# Designing a minibinder against flagellar FliJ

This site on the flagellar FliJ protein from a Syntrophomonadaceae bacterium is a helical surface where leucine, valine and methionine lie among charged side chains, mostly glutamates. A binder has to cover the greasy stretch while leaving those charges either paired or exposed to water.

Target sequence: MNRFKFRLQTPYDLASWREKQAKQELREKQMVYDREEECLNEKLAGMRSLIDEERSLQGKNVSIDNMVMLKELQNLSKAVVQLQTEVVKQALTELEESRHELKEVSREKKSMEKLRERRYARYLYECQWREQSAIDEAAVTGFWRKHNGST

Starting design, a 65-residue minibinder with three helices: MSFEEKFEELRELAAEYLKQRGNEKFRVFFEELFEALPKLEKTSPEKADKYVESIIDEIKEALKR

All structures and binding outcomes here come from computation, and none is measured. Each step mutates the running best, initially the starting design, and is compared with it. Mutated residues always belong to the binder.

## Step 1: K25→Y/K39→W

Both lysines sit on helix 2. K25 forms a salt bridge with target E53 and lies against L73, while K39 pairs with target E36 and touches V87. With K25→Y/K39→W, the binder is predicted to bind far less avidly, and the pair is dropped. No reliable complex emerges, perhaps because large rings fit poorly beside these glutamates.

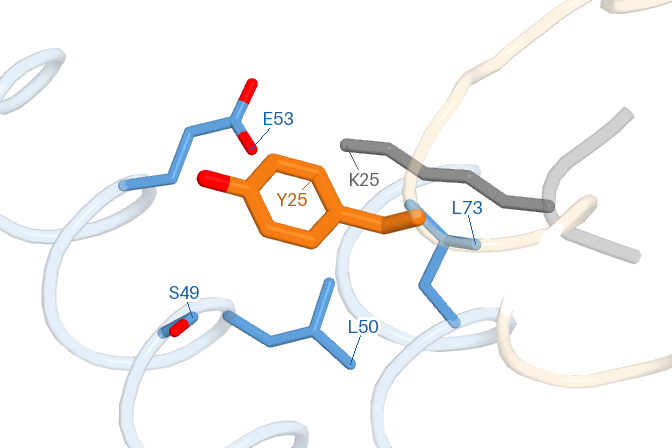
K25→Y near target E53 and L73, with the old side chain gray, the new one orange and target residues blue. The close-ups each come from a single predicted structure, whose polar contacts are dashed; only those that persist from model to model count as bonds in the text.

## Step 2: F26→Y/F30→A

On helix 2, F26 nestles among target M69, E72, L73 and L76, and F30 also covers L76. With both mutations, the modelled grip is worse, so neither stays. Y26 retains only L73 and L76, and A30 hardly reaches L76. Reduced nonpolar cover probably outweighs a new contact between binder Y17 and target E72.

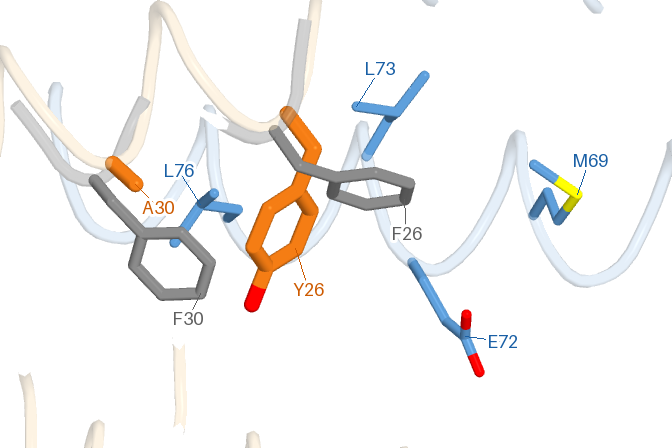
F26→Y/F30→A beside target M69, E72, L73 and L76.

## Step 3: L37→I/L40→Y

Further along helix 2, L37 rests on target L83 and L40 on target E86. The mutant looks like a large step backward in the prediction and is discarded. Its placement is too uncertain to read. Branching near the backbone at 37 or extra bulk at 40 could disturb the fit.

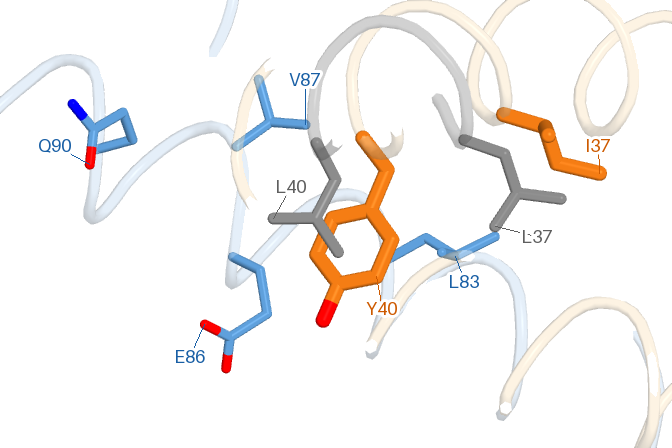
L37→I/L40→Y near target L83, E86, V87 and Q90.

## Step 4: S44→P/E58→F

Loop residue S44 grazes target Q90, and E58 on helix 3 grazes target N75. With S44→P/E58→F, predicted binding weakens, and the running best stands. P44 remains peripheral. F58 reaches target E72, N75 and L76, but binder F29 loses L50 and L73, and F30 loses L76. The added ring may displace existing packing.

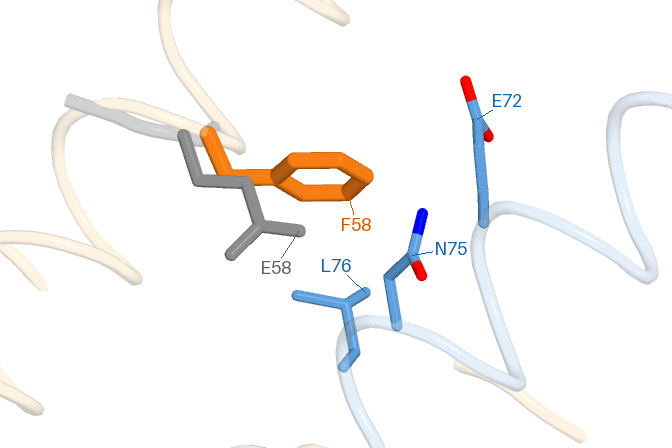
E58→F beside target E72, N75 and L76.

## Step 5: K25→F/A62→S

K25 bridges to target E53 and touches L73, while A62, late in helix 3, only brushes target E72. With these mutations, the computed grip is far worse, and they are rejected. No binding arrangement is dependable. This second aromatic at 25 suggests that rings suit the position poorly, though neither is tested alone.

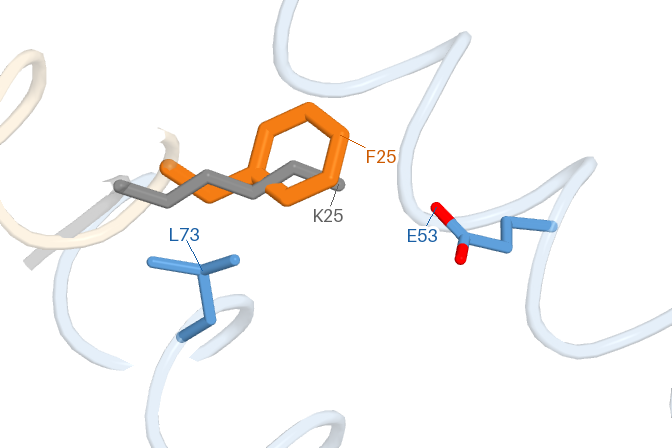
K25→F near target E53 and L73.

## Step 6: F30→L/S44→H

F30 on helix 2 covers target L76, and S44 in the loop skims target Q90. This mutant looks like a major setback in the model and is not kept. With no trustworthy complex, there are no contacts to explain the result or assign it to either mutation.

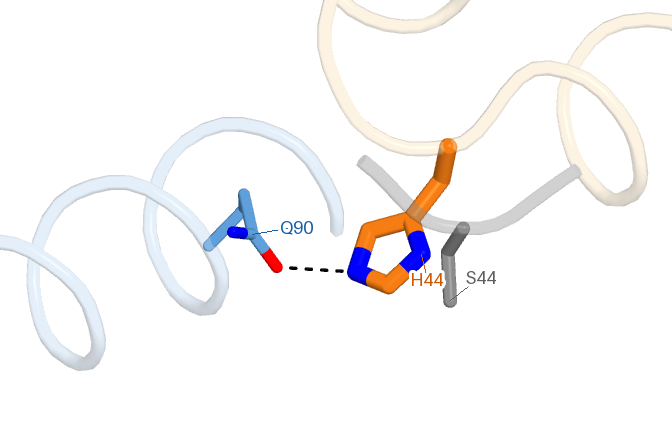
S44→H near target Q90.

## Step 7: F29→L/L33→I

In the middle of helix 2, F29 spans target L50, L73, L76, S77 and V80, and L33 touches target A79 and V80. With F29→L/L33→I, the binder is expected to bind more avidly and becomes the running best. L29 keeps L73, L76 and S77, I33 meets V80 and L83, and binder A36 now reaches L83 too. A smaller residue at 29 may let the helix settle more snugly, although both mutations could contribute.

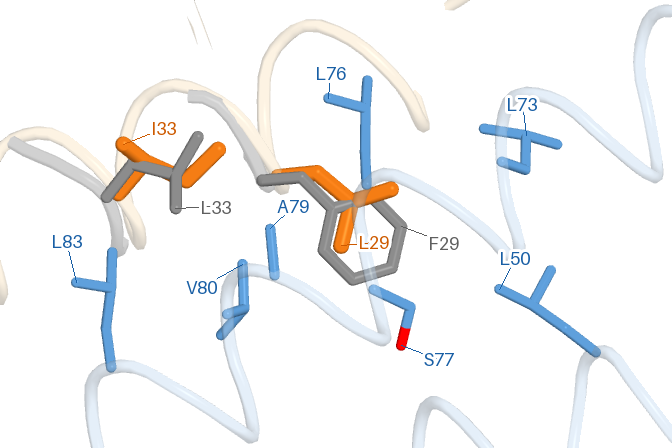
F29→L/L33→I among target L50, L73, L76, S77, A79, V80 and L83.

## Step 8: L37→M/A62→H

L37 on helix 2 contacts target L83, and A62 on helix 3 sits just within reach of target E72. The predicted grip is about the same, so the running best is unchanged. M37 still covers L83, as a flexible nonpolar chain plausibly can. H62 leans on E72 without evident benefit.

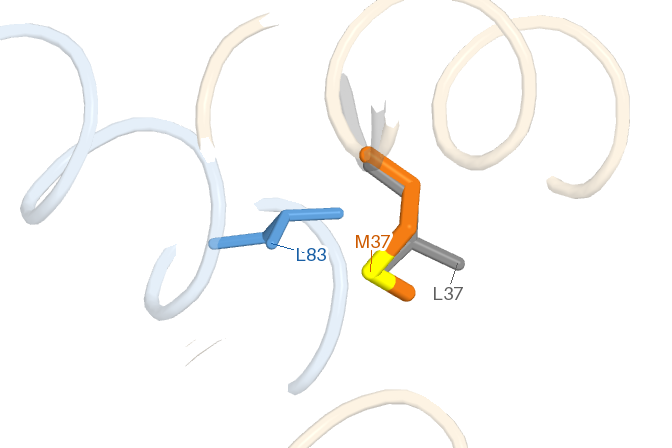
L37→M beside target L83.

## Step 9: A36→Y/K39→M

On helix 2, binder A36 touches target L83, and K39 pairs with target E36 while lying against V87. The mutant looks like a step backward in the computation and is set aside. Y36 contacts target L83, Q84 and V87 and hydrogen-bonds to Q84, but M39 scarcely meets either former partner. Binder L29 also trades target L73 for V80. The lost salt bridge or shifted packing may cancel the tyrosine's gains.

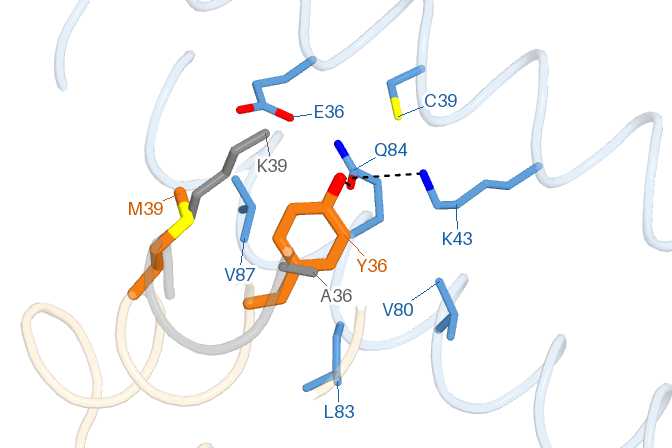
A36→Y/K39→M near target E36, K43, L83, Q84 and V87.

## Step 10: E32→R/Y51→T

E32 on helix 2 lies against target K43 and V80. Y51 on helix 3 covers target Q82, L83 and E86. With E32→R/Y51→T, modelled binding is far weaker, and both are dropped. No convincing complex forms. Arginine would bring positive charge toward target K43, and threonine offers much less surface than tyrosine, so either could be responsible.

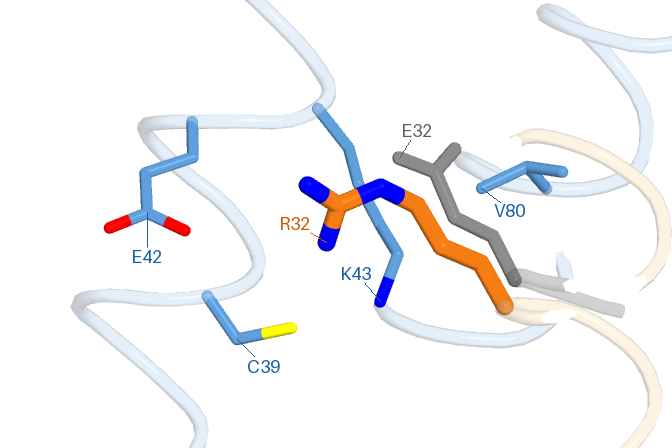
E32→R near target C39, E42, K43 and V80.

## Step 11: S44→T/Y51→P

S44 in the loop has marginal contact with target Q90, whereas Y51 on helix 3 spreads over target Q82, L83 and E86. The predicted grip is far worse, and the pair is abandoned. The binder sits differently, with neither new residue holding a steady contact. Proline removes the ring and a backbone hydrogen-bond donor, probably unsettling helix 3 as well as the interface.

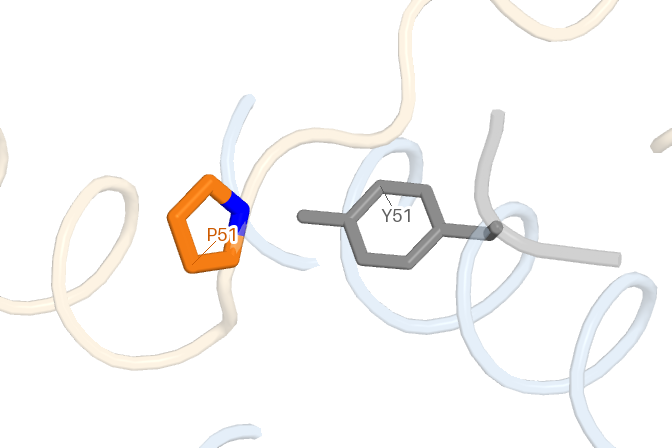
Y51→P, with the old binder laid onto the new pose and no target residue close enough to draw.

## Step 12: S44→F/Y51→E

The starting point is again loop S44 brushing target Q90 and helix 3's Y51 covering target Q82, L83 and E86. This mutant looks like a loss in the model and is not retained. F44 finds no lasting partner, and E51 keeps only L83. Losing the ring and adding an acid near target E86 are both plausible costs.

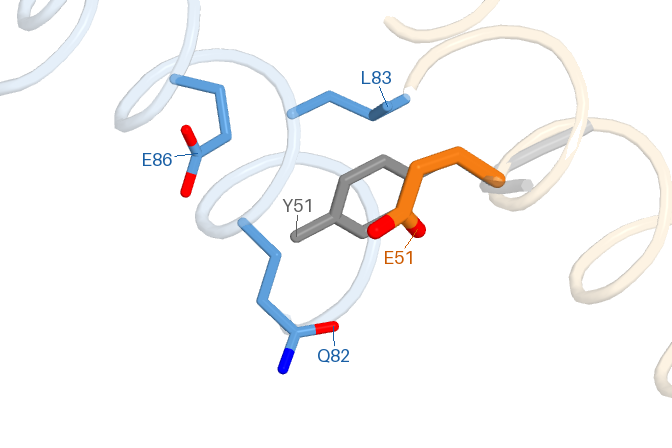
Y51→E beside target Q82, L83 and E86.

## Step 13: R21→Q/I33→L

R21 on helix 1 forms a salt bridge with target E72, and I33 on helix 2 touches target V80 and L83. With R21→Q/I33→L, the binder is expected to bind much as before, leaving the running best in place. Q21 meets target M69, L33 covers L76, A79 and V80, and binder F26 loses L76. Either isomer seems acceptable at 33, which tentatively points to L29 for the gain in step 7.

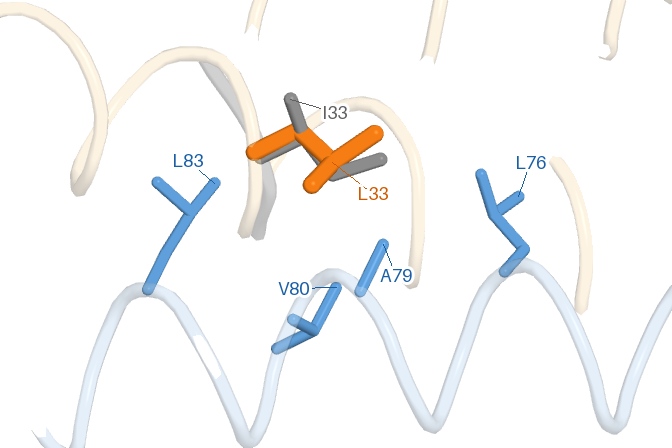
I33→L among target L76, A79, V80 and L83.

## Step 14: K25→G/S44→N

K25 on helix 2 pairs with target E53 and rests on L73, while loop S44 skims target Q90. The computed grip is about the same, and the mutations are not adopted. G25 hardly touches L73, and N44 has no stable contact. The E53 salt bridge appears dispensable, so steps 1 and 5 more likely reflect ring bulk or the accompanying mutations than lost charge.

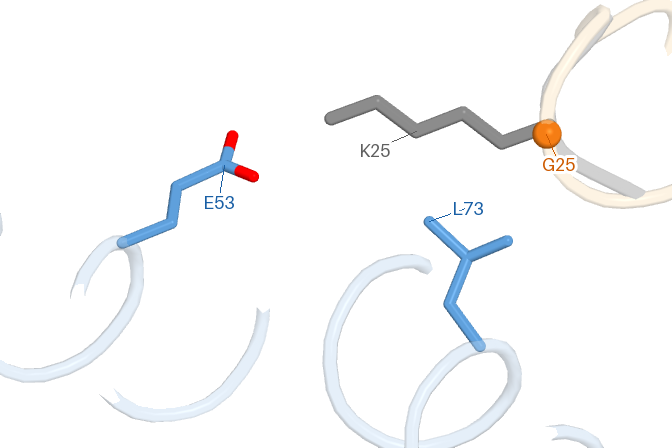
K25→G near target E53 and L73.

## Step 15: E58→M/R65→N

E58 on helix 3 grazes target N75, and the terminal R65 pairs with target E72. The mutant looks like a wash in the prediction, so the running best stays. M58 lies on target N75 and L76, while N65 makes no persistent contact. The new packing may offset the lost salt bridge, or both may matter little.

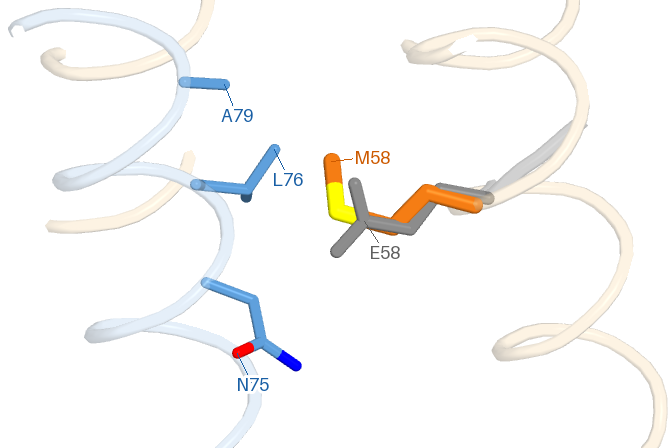
E58→M beside target N75, L76 and A79.

## Step 16: F30→L/R65→Y

F30 on helix 2 covers target L76, and R65 at the chain's end bridges to target E72. With F30→L/R65→Y, predicted affinity is roughly unchanged, and neither is carried forward. L30 still covers L76, while Y65 has no steady partner. Leucine seems sufficient here, so the result in step 6 may reflect H44 or the earlier F29/L33 background.

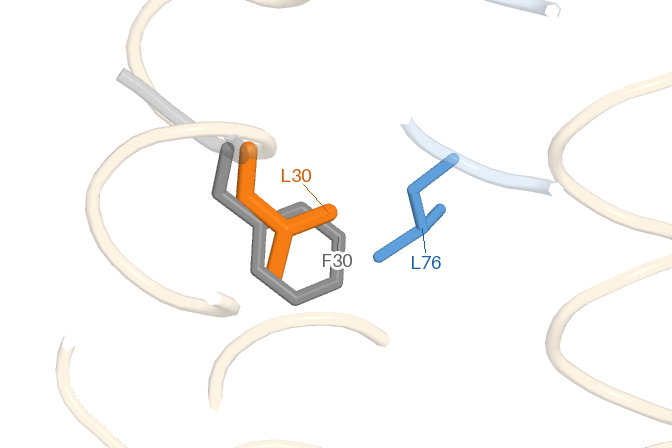
F30→L beside target L76.

## Step 17: F26→E/E32→P

On helix 2, F26 contacts target M69, E72, L73 and L76, and E32 contacts target K43 and V80. The modelled grip is worse, and the pair is rejected. E26 keeps L73 and L76 but loses M69 and puts negative charge near E72. P32 preserves both contacts, yet may strain the helix. Charge repulsion and backbone strain could each contribute.

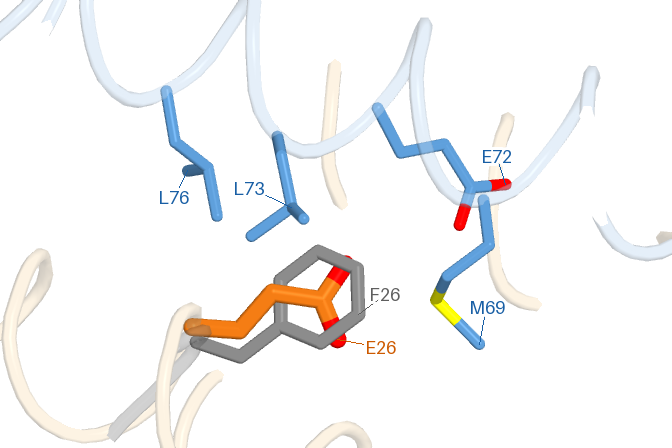
F26→E among target M69, E72, L73 and L76.

## Step 18: K25→R/P38→E

K25 pairs with target E53 and touches L73, while P38, also in helix 2, has no steady target contact. The mutant looks like an improvement in the prediction and becomes the running best. R25 keeps the same partners, and E38 still has none. Nearby, binder K39 gains a hydrogen bond to target Q84 and L40 reaches V87. Binder Y51 gives up Q82 but hydrogen-bonds to E86. Removing proline may regularize the helix, though arginine's share is not isolated.

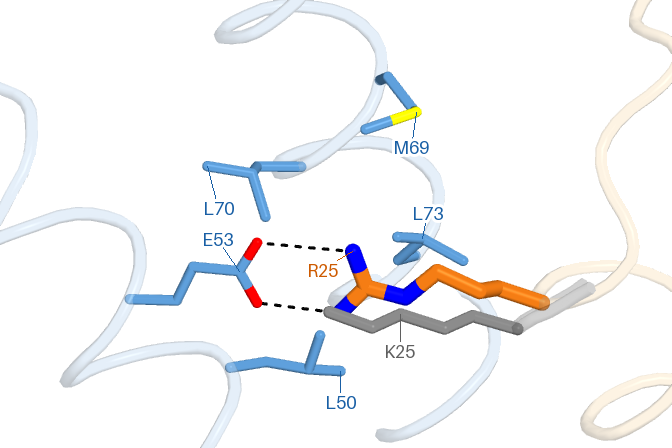
K25→R near target L50, E53, M69, L70 and L73.

## Step 19: R25→K/L40→A

On helix 2, R25 bridges to target E53 and touches L73, and L40 lies against target E86 and V87. With R25→K/L40→A, the binder is predicted to bind less avidly, and both are dropped. K25 retains both partners, but A40 only skims L83 and V87. Binder I33 and I55 lose target L83, and Y51 loses its hydrogen bond to E86. The shortened side chain at 40 is the likelier cause.

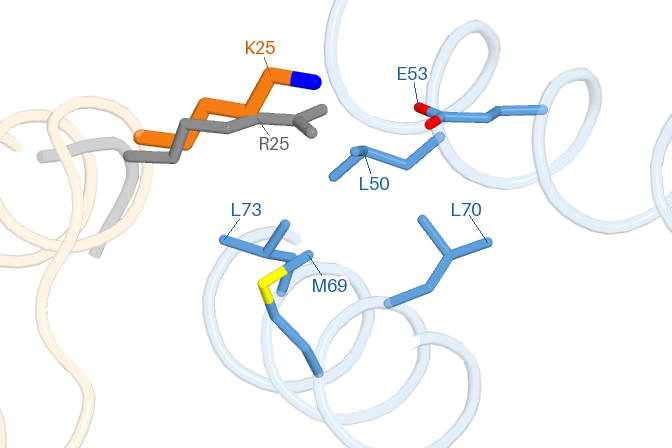
R25→K near target L50, E53, M69, L70 and L73.

## The final design

The overall best comes from step 18 and carries K25→R/F29→L/L33→I/P38→E. It is predicted to bind far better than the start, with a confidently modelled interface.

Final sequence: MSFEEKFEELRELAAEYLKQRGNERFRVLFEEIFEALEKLEKTSPEKADKYVESIIDEIKEALKR

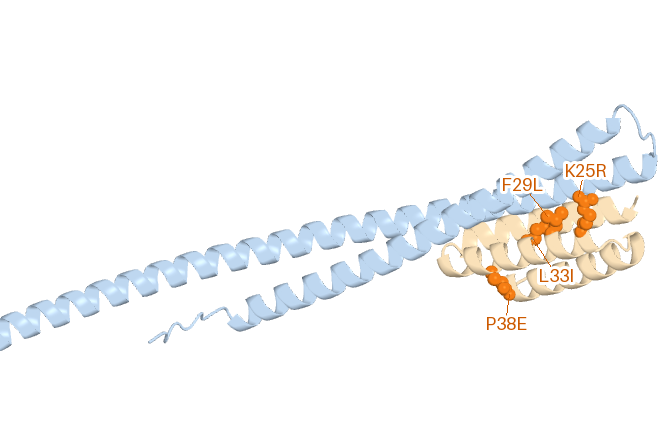
The final complex, with the target pale blue, the binder pale orange and side chains that differ from the start as orange spheres.

## What this target wants

The predictions favor an uninterrupted helix 2 laying nonpolar side chains along target L73, L76, V80, L83 and V87. That means phenylalanine at binder 26, leucine at 29, phenylalanine or leucine at 30, isoleucine or leucine at 33, leucine or methionine at 37, and leucine at 40. On helix 3, they favor keeping Y51 against target L83 and E86.

At the margins, the favored design pairs binder R25 with target E53, E32 with target K43, K39 with target E36, and K47 with target E86. The salt bridges from 21, 25 and 65 appear individually expendable.

The predictions disfavor aromatics at 25, acids at 26 or 51, arginine at 32, proline within the helices, and alanine at 30 or 40. Large rings at 36, 39, 40 or 58 also accompany predicted losses, even where they add contacts. Because every mutation is tested with a partner, these preferences remain inferences.